Designing a minibinder against a pentatricopeptide repeat protein

A helical surface that mixes exposed nonpolar side chains with hydroxyls and charges poses a chemical problem: a binder must cover the greasy groups without stranding the polar ones away from water. The target here, a pentatricopeptide repeat-containing protein from Pentapetalae, presented such a surface to an 80-residue minibinder.

Target sequence: MKADKIWKFSSFLCIMEHYANRGDIHNSEKMFHRMRQAGYVSRARPYQTLLQAYINAKAPAYGIRERMKADNIFPNKSFAGQLAQVDAFRKTAVSDLLD

Starting binder: SLKEKIKKELKKMIKNMIEFLIEVFLDEIKKNGKISPESRKSFEKLAIKLVKIDLKDFLKFVKEKEKEEKKKKKKKKKKN

Predicted starting complex, target first:
Amino acid sequence: MKADKIWKFSSFLCIMEHYANRGDIHNSEKMFHRMRQAGYVSRARPYQTLLQAYINAKAPAYGIRERMKADNIFPNKSFAGQLAQVDAFRKTAVSDLLD
Amino acid sequence: SLKEKIKKELKKMIKNMIEFLIEVFLDEIKKNGKISPESRKSFEKLAIKLVKIDLKDFLKFVKEKEKEEKKKKKKKKKKN
């Protein structure tokens, strides 16, 4: 139970960015979950930071668009660029499988 | 009082910051068994950034509470 710990949005985001910049998907997702429990994922910034973690790890972010839609997060121009980068990793994986 | 509200919030901010920095530091030890020079530099950068962010947010909190206190004093003066 995490009822007694209060984390400001900016502090959560700062720590999440630390992990994202290192390509640490596990801890980035863990921080994202903590932000979601605190009610902070109604903004685009947590998703942008999560995508940066996947980009830095050069890994596909399966299901990310469905998650964003469920949270009412819709990409702007900059955000769309991050999604395109992650999609490239997914396309490569599918292409390898088909061959 | 305003002073007591500000003091309480500052203590809470510092406690939360320290607890989170401890968590990050212990995670690094757990992963690598030691703190490399690169990890030390990264941790120091994170700590400085977190302090700047929390202080900025704290100063906004103080400004808002001062504004609220001024509104309370104006409403009190209008009472007969």
């Amino acid at each position: 139970m995490k009822a007694d710990k209060i984390w400001k949005f900016s502090s959560f985001l700062c720590i999440m960015e630390h992990y994202a910049n290192r390509g640490d998907i596990h801890n980035s997702e863990k921080m994202f979950h903590r932000m979601r429990q605190a009610g902070y994922v109604s903004r685009a910034r947590p998703y942008q930071t999560l995508l940066q973690a996947y980009i830095n790890a050069k890994a596909p972010a399966y299901g990310i668009r469905e998650r964003m839609k469920a949270d009412n997060i819709f990409p702007n121009k900059s955000f769309a660029g991050q999604l395109a980068q992650v999609d490239a990793f997914r396309k490569t994986a599918v292409s390898d499988l088909l061959d | 009082s305003l002073k007591e509200k500000i003091k309480k919030e500052l203590k809470k901010m510092i406690k939360n910051m320290i607890e989170f920095l401890i968590e990050v530091f212990l995670d690094e030890i757990k992963k690598n068994g030691k703190i490399s020079p690169e990890s030390r530099k990264s941790f120091e950068k994170l700590a400085i950034k977190l302090v700047k962010i929390d202080l900025k947010d704290f100063l906004k909190f103080v400004k808002e509470k001062e504004k609220e206190e001024k509104k309370k004093k104006k409403k009190k003066k209008k009472k007969n």

All structures and binding changes came from a predictive model, with nothing measured at the bench.

The binder began with two helices against the target. Helix 1 laid F20 and V24 over target I15, while helix 2 set L50 and I53 against target C14. Each round mutated the best binder so far, called the incumbent, and only improvements were carried forward.

1. K49R with L50F, both in helix 2, gave a large predicted loss. Binder K49 had lain against target C14 and paired with target E17, while binder L50 had covered target S11 and C14. The variant could not be placed reliably. The phenyl ring may have been too bulky, but neither mutation was tested alone.

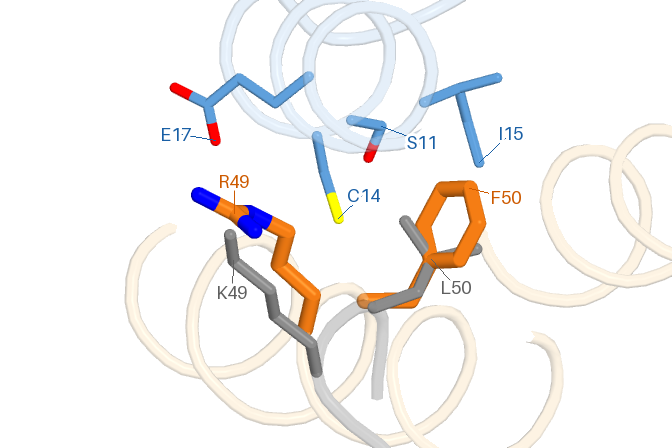
K49R and L50F overlaid on the earlier pose, with old side chains gray, new ones orange, and target S11, C14, I15 and E17 blue. Here and below, any dashes link polar atoms that lie close in one sampled model; the text goes by what most predictions agree on, which may be fewer bonds.

2. E28Q with K49N underperformed badly in silico. Neutral amides replaced the charges that had linked helix 1 to target R22 and helix 2 to target E17. Asparagine also offered less chain to rest on target C14, although without a dependable pose the cause stayed open.

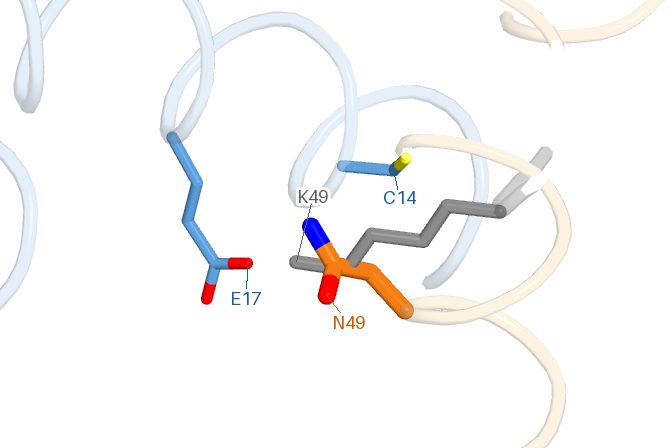
K49N overlaid on the earlier pose, with target C14 and E17.

3. E23Q made the design less likely to bind, by the model. This helix 1 glutamate had formed a salt bridge with target R34, and the variant's placement was uncertain. Because glutamine has nearly the same shape, the missing charge was the likely cause.

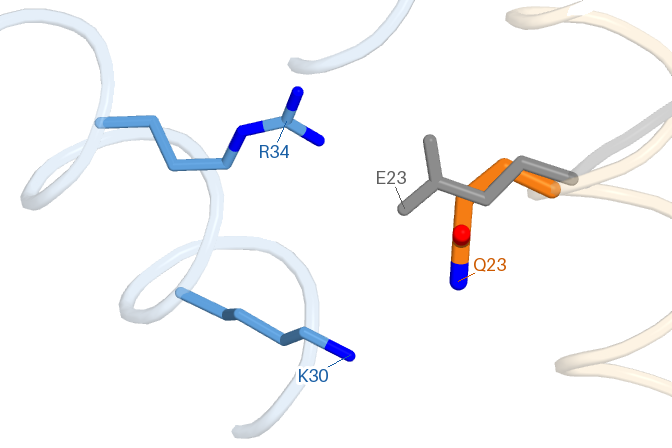
E23Q with target K30 and R34.

4. E28M left predicted binding about level, and was not kept. Methionine gave up the salt bridge to target R22 and found no lasting partner, suggesting that this ion pair was dispensable.

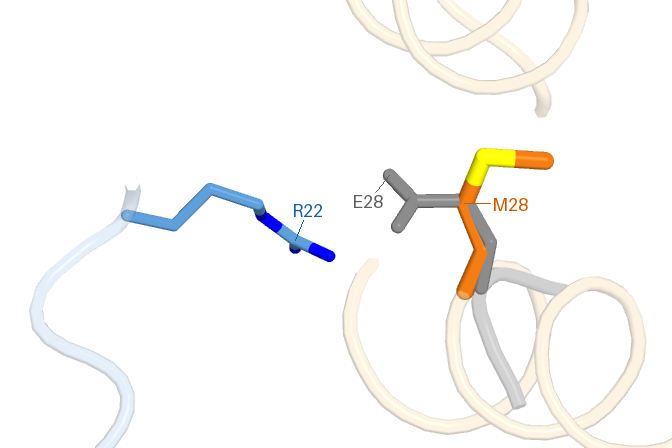
E28M with target R22.

5. E9I with N16L was predicted to diminish binding sharply. In helix 1, E9 had only grazed target K8, and N16 had brushed target I6 and W7. Such light contacts did not explain the loss, and the variant gave no trustworthy pose.

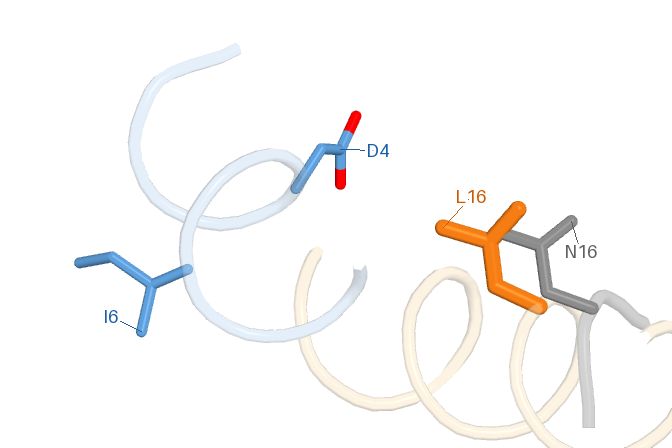
N16L with target D4 and I6.

6. E28M with L46D produced a large predicted loss and an unresolved binding mode. Since E28M alone had been neutral, suspicion fell on L46D. That helix 2 leucine had nestled against target I15 and H18, where a short carboxylate would probably shed water without compensation.

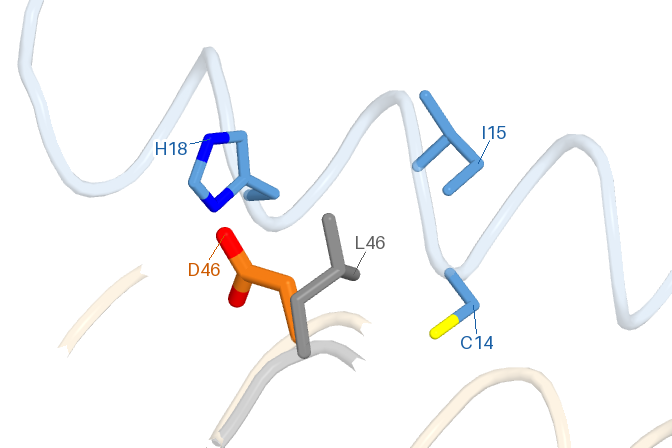
L46D overlaid on the earlier pose, with target C14, I15 and H18.

7. E28L underperformed in silico. Leucine traded the salt bridge with target R22 for glancing contact with target H18 and R22. Methionine had lost the same bridge harmlessly, so leucine's branched, less adaptable shape was a likelier explanation than charge alone.

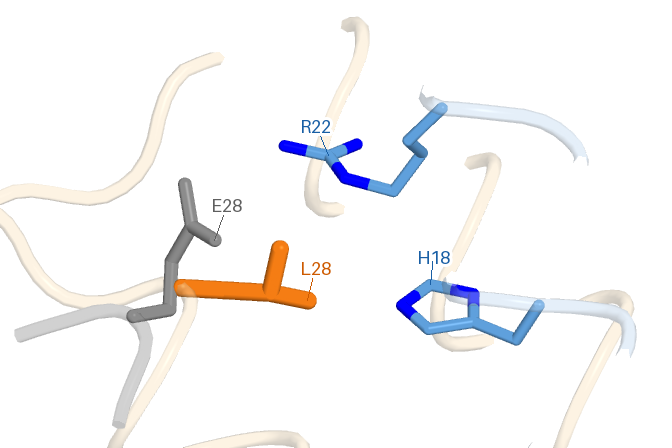
E28L with target H18 and R22.

8. D27E with D57P was predicted to diminish binding. Binder D27 had hydrogen-bonded to target N27, close to the like charge of target D24, and binder D57 had bonded to target S10. Proline may have distorted helix 2, but the variant's pose was uncertain and the two effects could not be separated.

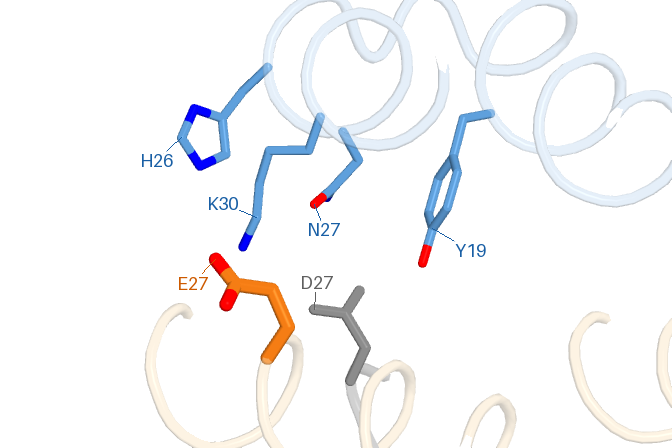
D27E with target Y19, H26, N27 and K30.

9. D54Y made little difference in silico. From helix 2, tyrosine preserved a hydrogen bond to target S11 and laid its ring against target W7 and S11. These and other added contacts brought no clear advantage, so the starting design remained the incumbent.

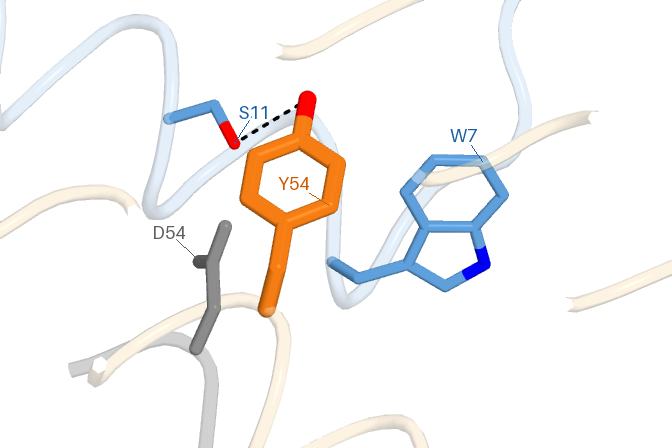
D54Y with target W7 and S11.

10. L50N left the design far less likely to bind, by the model, with no convincing placement. Leucine had covered target S11 and C14. An amide of similar size is costlier to bury, which suggested that this position needed nonpolar character.

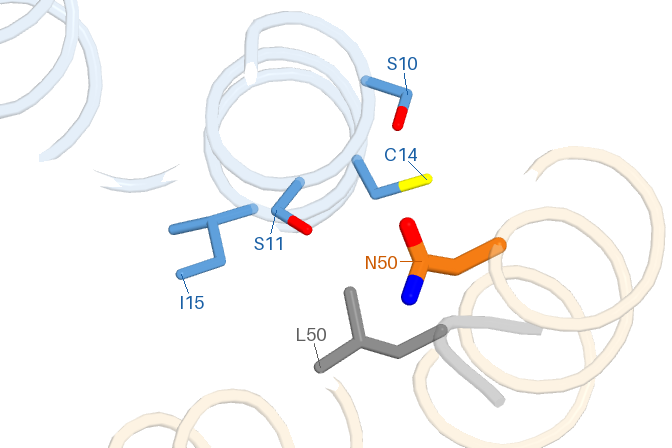
L50N with target S10, S11, C14 and I15.

11. E19M with K49W brought a steep predicted loss. Binder E19, in helix 1, had only skimmed target K5 and W7, whereas binder K49 had engaged target C14 and E17. A bulky indole may have fitted poorly there, though no reliable pose or single mutation confirmed it.

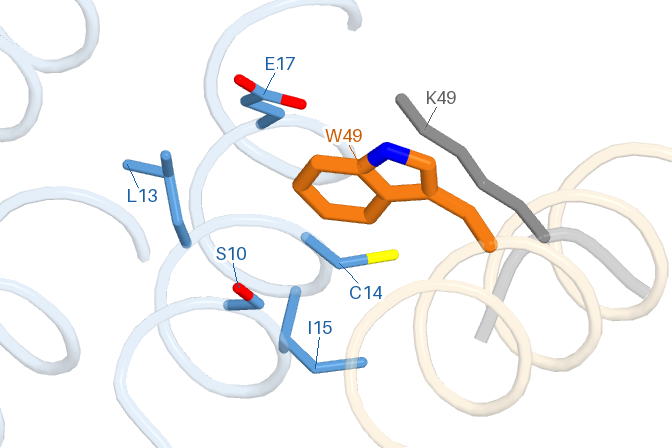
K49W overlaid on the earlier pose, with target S10, L13, C14, I15 and E17.

12. L26M with D57H outperformed the incumbent in silico, and both were carried forward. Binder position 26 had no persistent target contact before or after. At position 57, a hydrogen bond to target S10 gave way to histidine packing against target A3 and W7. Binder K12 also met target W7, binder D54 switched its hydrogen bond from target S11 to that tryptophan, and binder L50 reached target I15, while the salt bridge to target E17 disappeared. Better enclosure of the indole plausibly helped, but neither mutation could be credited alone.

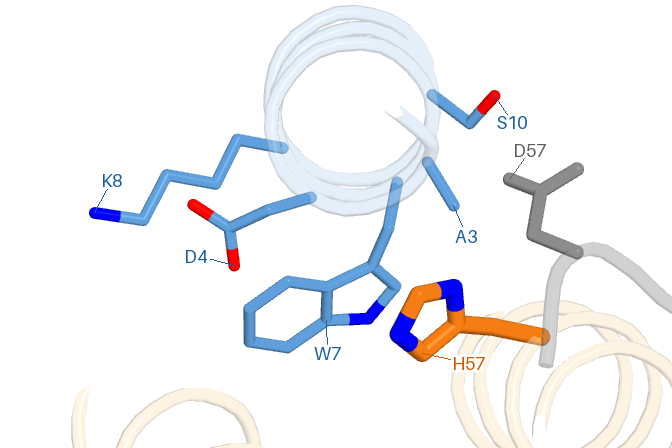
D57H with target A3, D4, W7, K8 and S10.

13. M17A gave a predicted gain and joined the incumbent. Neither side chain at this helix 1 position made sustained contact with the target. Elsewhere, binder F43 gained contact with target H18 and binder L50 left target S11. The smaller residue may have let the helices settle differently, but direct contacts offered no explanation.

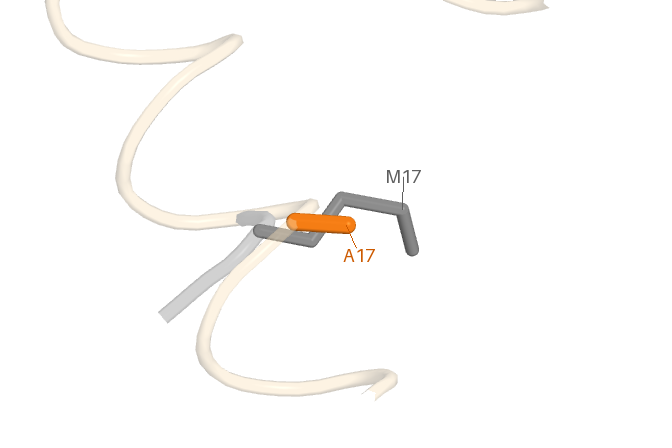
M17A, with no target residue near enough to draw.

14. N16F with E19A was predicted to boost binding, and both were kept. Binder N16 had by now been touching target W7 and hydrogen-bonding to target K8; phenylalanine instead spread across target W7, K8, S11 and F12. Binder position 19 had no stable partner either way, and the two contact shifts of round 13 reversed. A ring among aromatic neighbours was an appealing explanation, although alanine's preference for helices might also have contributed.

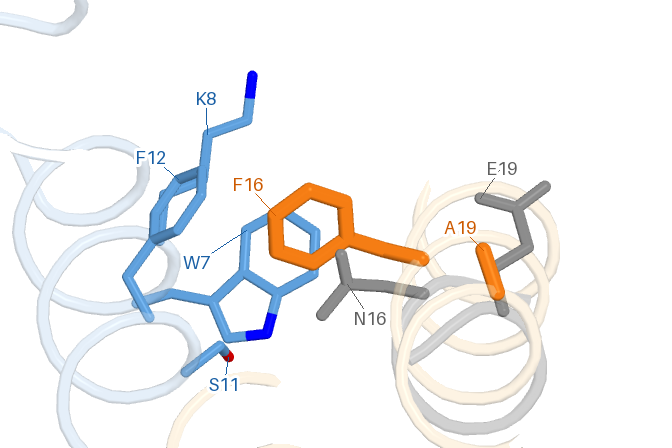
N16F and E19A with target W7, K8, S11 and F12.

15. D54F resulted in a predicted loss. Phenylalanine leaned on target W7 but could not keep aspartate's hydrogen bond to it, and binder V24 lost its hold on target I15 and H18. Tyrosine had been tolerated, albeit in an earlier incumbent, so a hydrogen-bonding group seemed useful here.

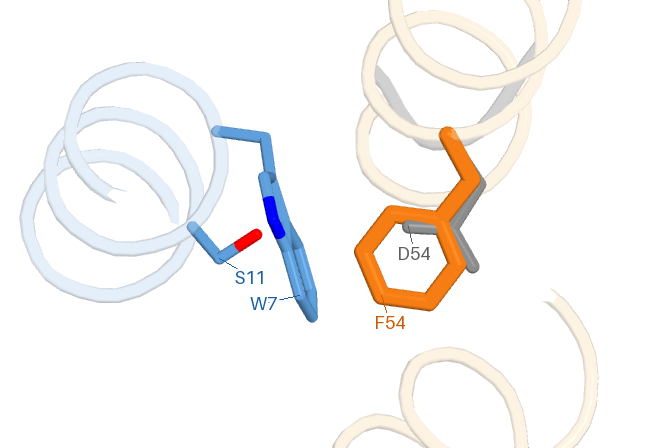
D54F with target W7 and S11.

16. I53K made binding less likely, by the model. Isoleucine's packing against target S10 and C14 was exchanged for a salt bridge to target E17, which binder K49 also regained. Helix 2 meanwhile lost contacts with target A3, W7 and I15. The new ion pairs apparently could not repay the disturbed packing.

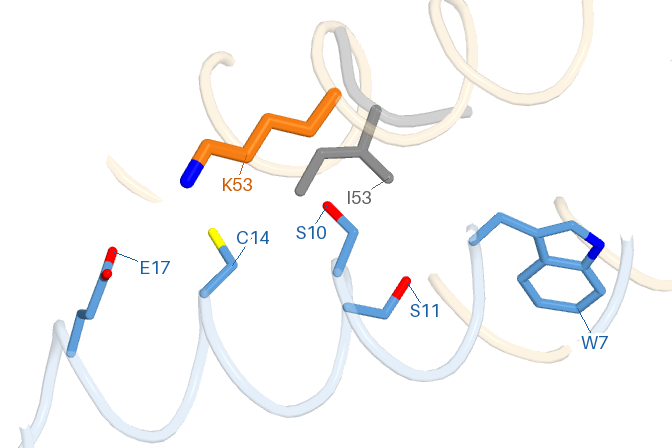
I53K with target W7, S10, S11, C14 and E17.

17. F20L performed about as well as the incumbent in silico, and was not adopted. Leucine retained contact with target S11, F12 and I15 but fell short of target M31. An aliphatic side chain thus seemed sufficient here.

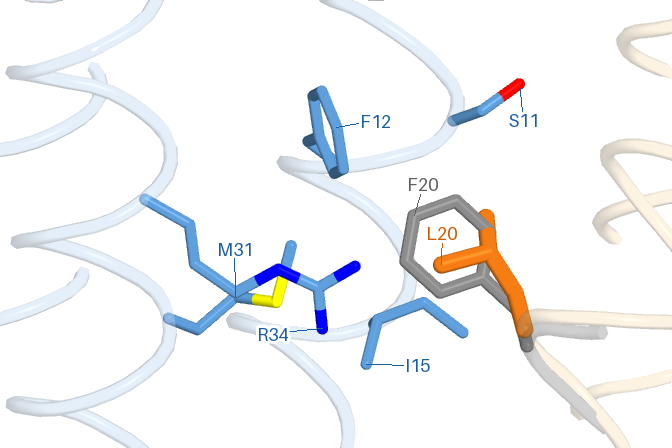
F20L with target S11, F12, I15, M31 and R34.

18. F20Y with L46K was predicted to diminish binding greatly, and the model could not settle on a pose. Binder F20 and L46 had converged on target I15 from separate helices. Burying a hydroxyl and a charge there was probably costly, echoing L46D, though their shares were unknown.

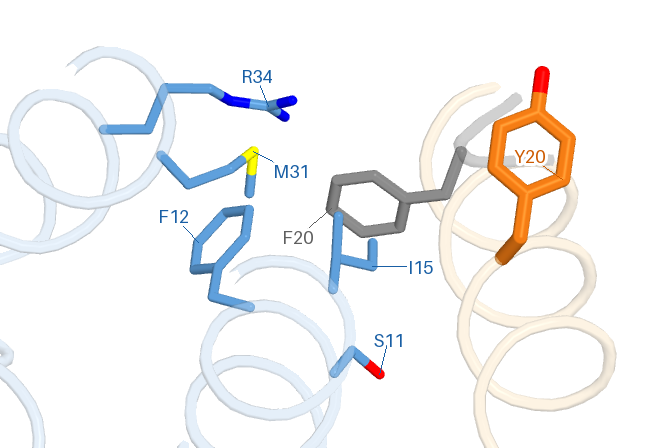
F20Y with target S11, F12, I15, M31 and R34.

19. S42A was essentially neutral by the model, and the incumbent stood. Serine and alanine at this helix 2 position both lay at the fringe of target H18 and R22, and binder S39 picked up a hydrogen bond to that arginine. The hydroxyl at position 42 appeared unnecessary.

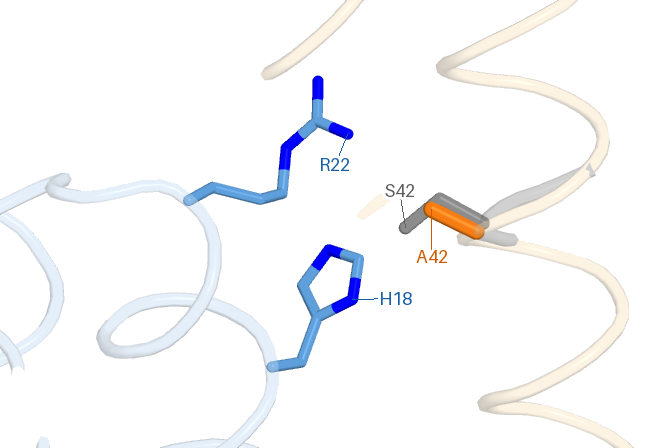
S42A with target H18 and R22.

The best design was that of round 14, carrying N16F, M17A, E19A, L26M and D57H. By the model, it was far more likely to bind than the start, and its interface was predicted with confidence.

Final binder: SLKEKIKKELKKMIKFAIAFLIEVFMDEIKKNGKISPESRKSFEKLAIKLVKIDLKHFLKFVKEKEKEEKKKKKKKKKKN

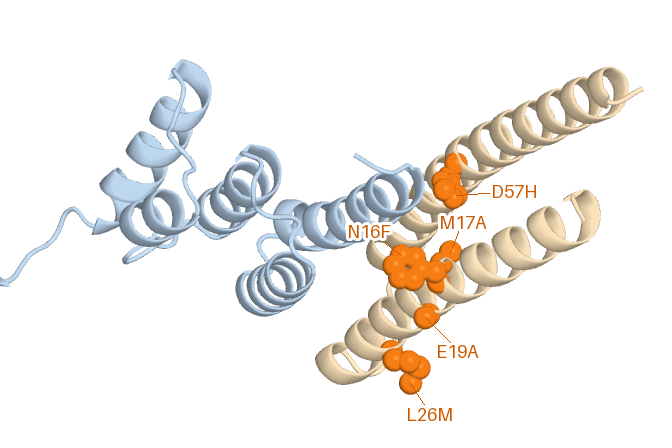
The final complex, with the target pale blue, the binder pale orange, and side chains that differ from the start as orange spheres.

The predictions favored a nonpolar core, with binder positions 20, 24, 46, 50 and 53 covering the surface around target C14 and I15. Phenylalanine or leucine served at 20, alongside valine at 24, leucines at 46 and 50, and isoleucine at 53. They also favored designs that surrounded target W7 with rings at binder positions 16 and 57, each introduced with a second mutation, and a hydrogen-bond partner at 54. At the rim, a negative charge at binder position 23, facing target R34, appeared more valuable than the salt bridges to target R22 or E17. Away from the target, alanine was preferred to methionine at binder position 17.

The changes to avoid, by these predictions, were polar or charged groups in the binder's core, leucine at 28 and phenylalanine at 54. Replacing binder K49, enlarging L50 or placing proline at 57 also looked risky, though that evidence came only from paired mutations.